User: The target is the FaeA-like protein from Pantoea: MKNLAYKIQCEAKWNQLQETEKKPKMKDVMMCLIKRQAEGIMTRDVADECDMSIYAARNWLLKLENNGLLKKEPGRKSCKWFIL

The starting design is a 94-residue minibinder: GPSKEQKELAFLARLFRIAKRLGRKVGDPEVVKQAQEFALDLADFNANGKDITEKKAKKMIKKLVVLVKKELKELRKKAKKEGKPFDPAKALAQ

A model of the two together, with the target as the first chain:
């Protein structure tokens, strides 16, 4: 796959850069939502998967929502977030 | 002016909208997922100095969507020949 090979080249370079830098928490959170586009994800599950506090996970999710990348499911009792 | 993080998030949001639109034309949720994963990688490379413009990223996402569509078509045909059920996510992981 030509574009998959190009994707692999991009990922290889990304991995090389991460050897010298801290892993970005934003990318980890976004991957959680991308993986669960249909069912959404709970704040606590993001916290568990990304190895961060529930408070930190909520702050990331709110920041990403404010930037138009994801949305909290409507409803007073909803705790799920969905990728936009 | 906007912070570096704000610029990076705005760029990612624009790429996500492009990836979603291009993937939805194929009509397979797995294509949308693959396109958005690729958009995340491109935005991340741009933030790390690759200097990828939105126009170039859109062309790259279009190419990916076409290739994933073709790959899924071939994998579905193979599964049919072998009398096997077809799951796009599982098939692409191979």
């Amino acid at each position: 796959m030509k574009n998959l090979a190009y994707k692999i080249q991009c990922e290889a370079k990304w991995n090389q850069l991460q050897e010298t830098e801290k892993k970005p928490k934003m990318k980890d959170v976004m991957m959680c939502l991308i993986k669960r586009q249909a069912e959404g994800i709970m704040t606590r599950d993001v916290a568990d998967e990304c190895d961060m506090s529930i408070y930190a996970a909520r702050n990331w999710l709110l920041k990403l929502e404010n930037n138009g990348l994801l949305k909290k499911e409507p409803g007073r009792k909803s705790c799920k977030w969905f990728i936009l | 002016g906007p912070s570096k993080e704000q610029k990076e998030l705005a760029f990612l949001a624009r790429l996500f909208r492009i990836a979603k639109r291009l993937g939805r034309k194929v009509g397979d949720p797995e294509v949308v997922k693959q396109a958005q994963e690729f958009a995340l990688d491109l935005a991340d490379f741009n933030a790390n100095g690759k200097d990828i413009t939105e126009k170039k990223a859109k062309k790259m996402i279009k190419k990916l969507v076409v290739l994933v569509k073709k790959e899924l078509k071939e994998l579905r045909k193979k599964a049919k020949k072998e009398g096997k059920p077809f799951d796009p996510a599982k098939a692409l992981a191979q």

How does it sit on the target?

Reply: Binder helix 1 lays L9, L12, A13 and F16 against a hydrophobic patch that includes target M26, M30, I34, L69 and I83. Helix 2 covers target K27, M30, M31 and I34 and, along with helix 3, meets the target's N-terminal stretch. All structures and changes in binding here are computed, not measured.

User: The first mutation is E to Q at position 37. Binder E37 forms a salt bridge with target K7 and rests on M31 and I34. Does this design outperform its parent, the best so far?

Reply: No, predicted binding is on par, so the parent stays. Q37 loses the salt bridge but still rests on target M31 and I34, suggesting that the charge is dispensable.

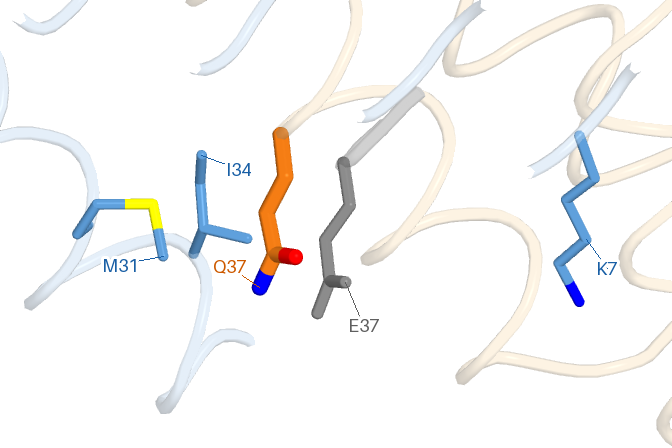
E to Q at position 37, with the old side chain gray, the new one orange, and target K7, M31 and I34 blue. In every panel, a dashed line is a polar contact in that particular model; the text follows the consensus of the predictions, so the two can differ.

User: Next come M to V at position 60 and L to W at position 67. Binder M60 touches target Y6, and L67 touches target K2 and N3. Does the pair weaken or strengthen the association?

Reply: It is predicted to do neither. V60 has no steady contact, while W67 covers target K2, N3 and Y6. Binder D44 also loses its salt bridge to target K27. The changes may offset each other, or simply matter little.

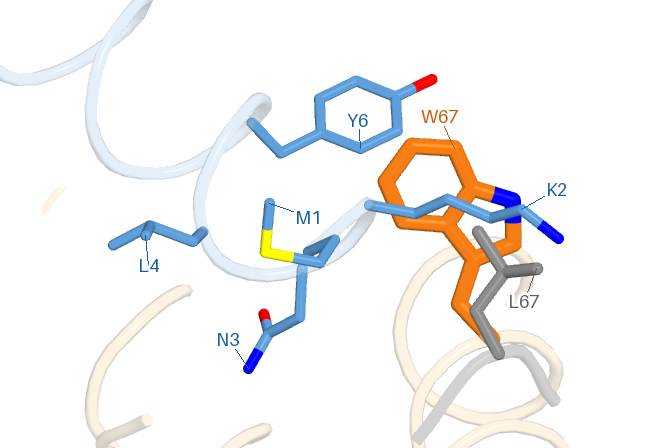
L to W at position 67, beside target K2, N3 and Y6.

User: Back at the glutamate facing target K7, M31 and I34, is E to D at position 37 an upgrade or a downgrade?

Reply: A predicted downgrade, with no reliable bound arrangement. Since glutamine is tolerated, the shorter aspartate probably lacks the reach to lie against target M31 and I34.

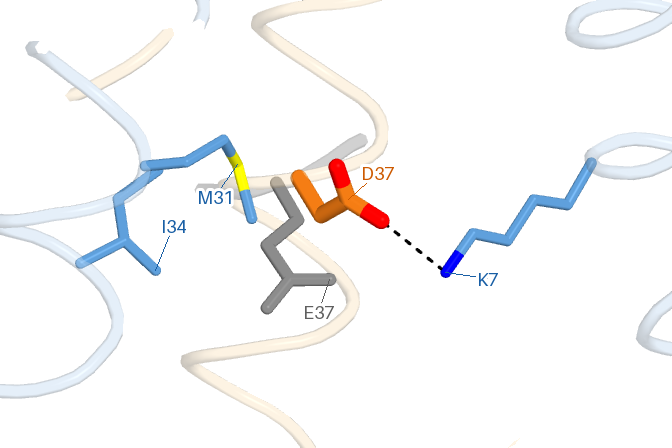
E to D at position 37, beside target K7, M31 and I34.

User: What's the likely effect of M to W at position 60, where methionine touches target Y6?

Reply: Likely no real change in predicted binding. The binder shifts, and W60 meets target I8 instead. With valine also tolerated, this position seems undemanding.

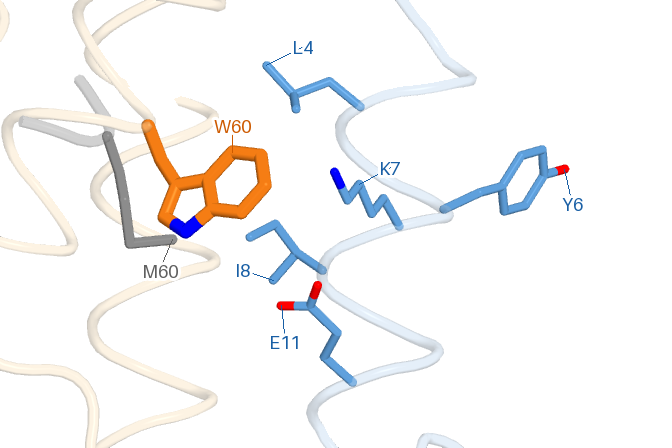
M to W at position 60, near target Y6 and I8.

User: Take E to Q at position 5 with D to Y at position 41. Binder E5 forms a salt bridge with target K63, and D41 with target K27, close to the target's like-charged E11. Is this bad news for binding?

Reply: Yes, it is predicted to be, and the binder's placement becomes uncertain. Removing two acidic partners of target lysines is a plausible cause, though neither mutation can be blamed alone.

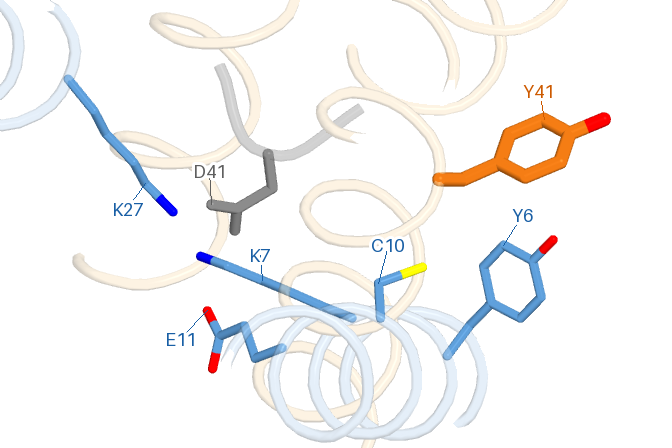
D to Y at position 41, overlaid on the parent's pose, near target E11 and K27.

User: Binder K20 lies against target L84 and hydrogen-bonds to its backbone. Estimate whether K to I at position 20 improves, impairs or maintains binding.

Reply: It is expected to impair binding, and no convincing complex emerges. Isoleucine's side chain cannot donate that hydrogen bond, which may explain the loss.

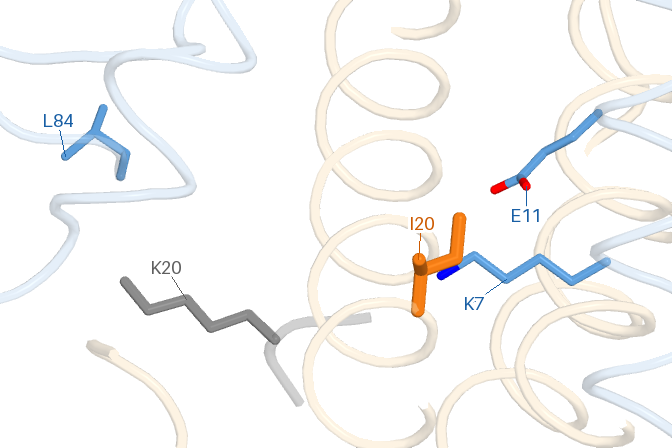
K to I at position 20, overlaid on the parent's pose, with target L84.

User: Consider L to Q at position 9 with L to K at position 67. Binder L9 touches target M26, K63 and N67, and L67 touches target K2 and N3. Does this design outperform the parent?

Reply: No, it is modelled as about equal. In a shifted pose, Q9 hydrogen-bonds to target N67 and touches M26, L64 and L69, while binder K67 meets target A5. The new bond may compensate for binder K20 no longer resting on target L84 and binder D44 losing its salt bridge.

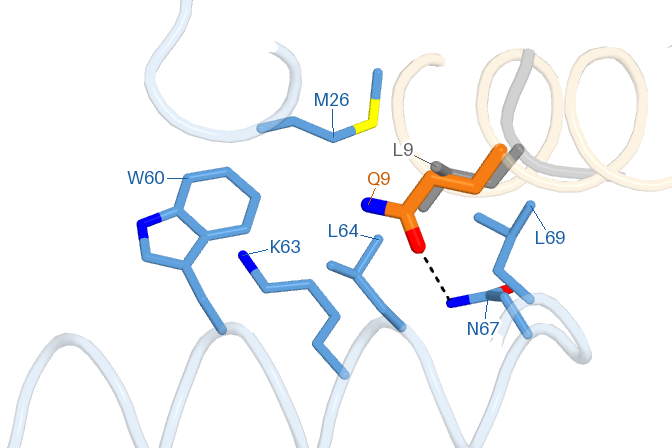
L to Q at position 9, among target M26, L64, N67 and L69.

User: Binder L40 nestles against target K27, M30 and M31. Does L to F at position 40 weaken or strengthen the association?

Reply: It weakens the predicted association, leaving no dependable pose. Phenylalanine is still hydrophobic, so its bulk or flat shape probably fits this spot poorly.

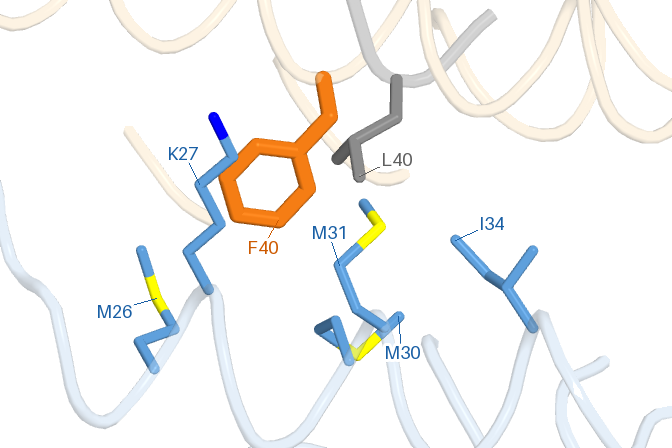
L to F at position 40, facing target K27, M30 and M31.

User: Is L to F at position 12 with L to E at position 64 an upgrade or a downgrade? Binder L12 contacts target M26 and L69, and binder L64 only grazes target N3.

Reply: Neither, a sideways move by prediction. F12 keeps both contacts and adds target M30, while E64 remains peripheral. The pose shifts, separating binder L9 from target K63 and breaking binder D44's salt bridge. A larger hydrophobic residue seems to fit here without net benefit.

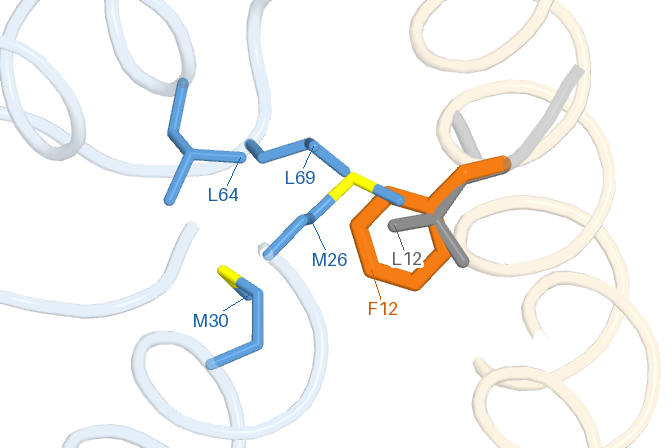
L to F at position 12, against target M26, M30 and L69.

User: What's the likely effect of L to E at position 40, replacing the leucine against target K27, M30 and M31?

Reply: A loss in predicted binding, with no well-defined complex. Burying a charge beside two methionines probably costs more than any attraction to target K27 repays.

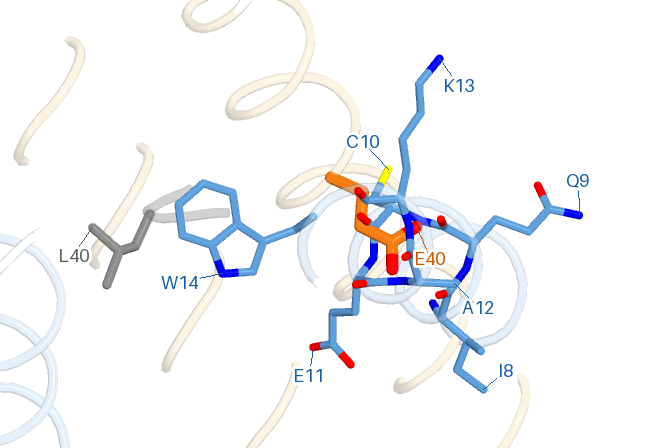
L to E at position 40, overlaid on the parent's pose, with target I8 through W14.

User: Now take F to M at position 16 with E to A at position 71. Binder F16 sits among target M30, I34, L69 and I83, while E71 just brushes target M1. Is that bad news?

Reply: Yes, computed binding is worse and the docking is uncertain. Losing the aromatic ring that spans four hydrophobic residues is the likelier cause, although the pair does not isolate it.

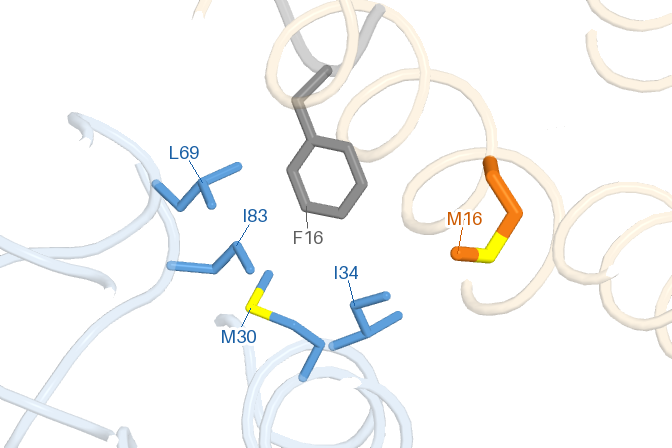
F to M at position 16, overlaid on the parent's pose, with target M30, I34, L69 and I83.

User: Estimate whether L to E at position 40 with D to F at position 44 improves, impairs or maintains binding. Binder L40 meets target K27, M30 and M31, while D44 touches target W14 and pairs with K27.

Reply: It likely impairs binding, and no clear pose is predicted. E40 is already unfavorable alone. F44 does not rescue it, but its own effect is unresolved.

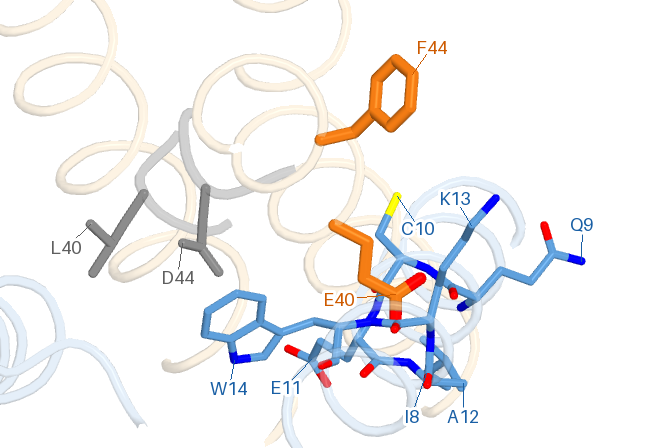
L to E at position 40 and D to F at position 44, overlaid on the parent's pose, with target I8 through W14.

User: Another design combines L to K at position 12 with F to W at position 38. Binder L12 touches target M26 and L69, and F38 touches target K7. Does it outperform the parent?

Reply: No, it is predicted to underperform, without a trustworthy placement. Position 12 accepts phenylalanine, so a charge in that hydrophobic patch is a reasonable suspect, though W38 could contribute.

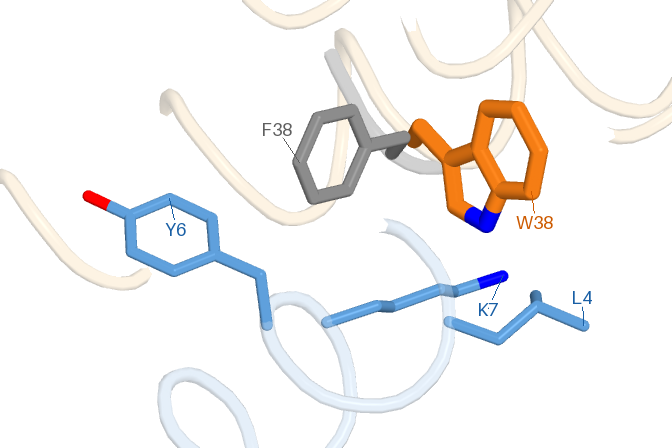
F to W at position 38, overlaid on the parent's pose, near target L4, Y6 and K7.

User: Binder Q36 hydrogen-bonds to target Q37. Does Q to R at position 36 weaken or strengthen the association?

Reply: It greatly strengthens the predicted association, and this design becomes the parent. R36 keeps the bond to target Q37, lies along I34 and I83, and hydrogen-bonds to the backbone of L84. Arginine probably suits the site because its long stem covers hydrophobic surface while its tip donates hydrogen bonds. Elsewhere, binder L9 reaches target L69, binder Q34 meets target M1, and the backbone of binder P29 bonds to target Q37.

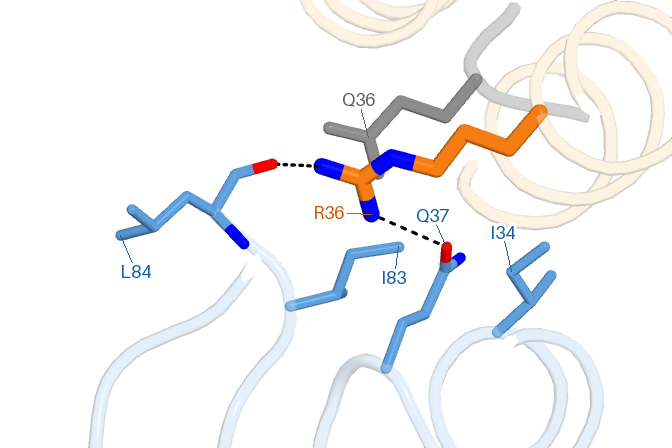
Q to R at position 36, beside target I34, Q37, I83 and L84.

User: With that arginine contacting target I34, Q37, I83 and L84, is R to E at position 36 an upgrade or a downgrade?

Reply: A large predicted downgrade, with no reliable pose, so R36 stays. Glutamate is shorter, negative and unable to donate those hydrogen bonds, all plausible handicaps here.

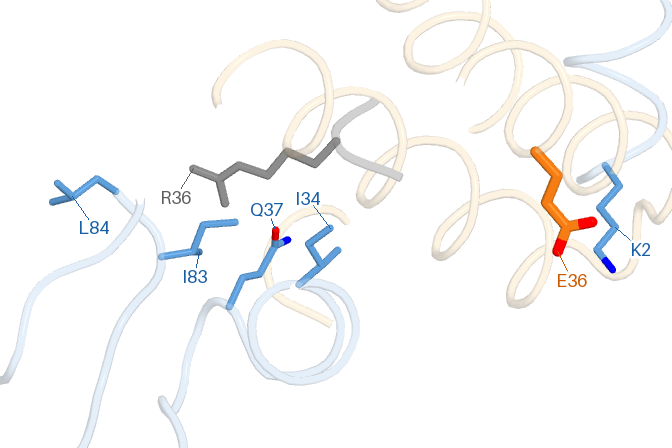
R to E at position 36, overlaid on the parent's pose, with target I34, Q37, I83 and L84.

User: What's the likely effect of L to H at position 40 with F to L at position 45? In this parent, L40 touches target M26, K27, M30 and M31, and F45 touches target L17 and Q18.

Reply: A large loss in predicted binding, with the arrangement left uncertain. A polar ring fitting badly would agree with the other replacements of binder L40, but L45 may share responsibility.

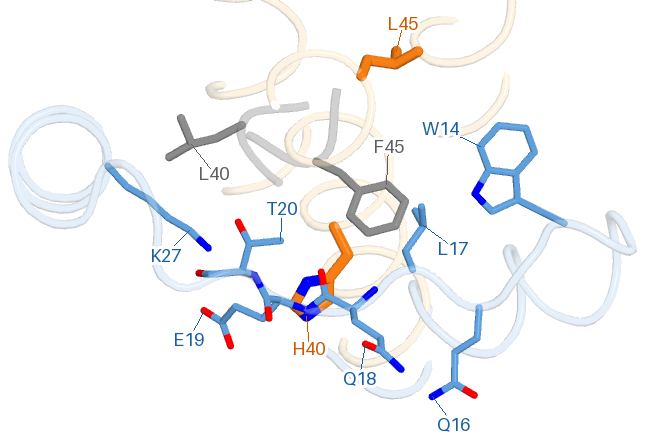
L to H at position 40 and F to L at position 45, overlaid on the parent's pose, with target L17, Q18 and K27.

User: Consider F to A at position 45 with L to H at position 64. Binder F45 touches target L17 and Q18, and binder L64 now touches target L4, A5 and I8. Is this bad news?

Reply: No, it is good news for predicted binding, and both mutations are kept. Neither new residue holds a steady contact. The pose shifts, with binder Q34 leaving target M1, and binder I52 and M60 leaving target W14. These lost contacts do not explain the gain, and neither mutation can take sole credit.

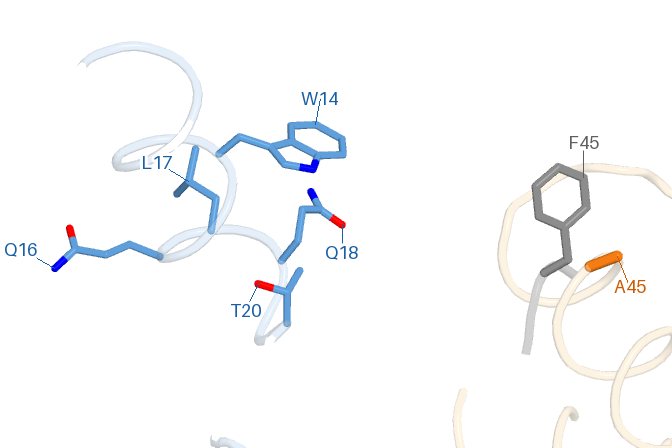
F to A at position 45, near target W14, L17 and Q18.

User: Which design is best overall?

Reply: The one carrying Q to R at position 36, F to A at position 45 and L to H at position 64: GPSKEQKELAFLARLFRIAKRLGRKVGDPEVVKQAREFALDLADANANGKDITEKKAKKMIKKHVVLVKKELKELRKKAKKEGKPFDPAKALAQ

It is predicted to bind far better than the start, with a confidently modelled interface.

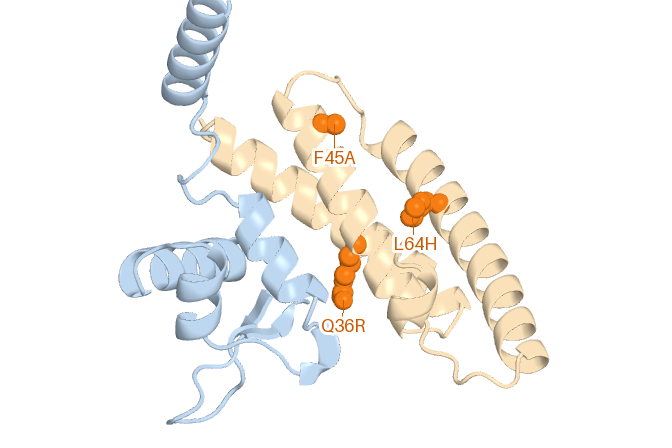
The whole final complex, with the target pale blue, the binder pale orange and the side chains that differ from the start as orange spheres.

User: What does this target want from a binder?

Reply: The predictions favor covering target M26, M30, M31, I34, L69 and I83 with hydrophobic side chains: leucine at binder position 40, probably an aromatic ring at 16, and leucine or phenylalanine at 12. Binder position 9 accepts leucine or glutamine, and 37 seems to need length more than charge.

Around that patch, they favor arginine at binder position 36 and lysine at 20, both bonding to the backbone of target L84. Acidic residues at binder positions 5, 41 and 44 pair with target K63 and K27, although the bridge from 44 appears expendable, as do contacts with the target's N-terminal stretch.

They argue against a ring or an acid at binder position 40, glutamate at 36, aspartate at 37, isoleucine at 20 and, less certainly, lysine at 12 or removing the acids at 5 and 41 together.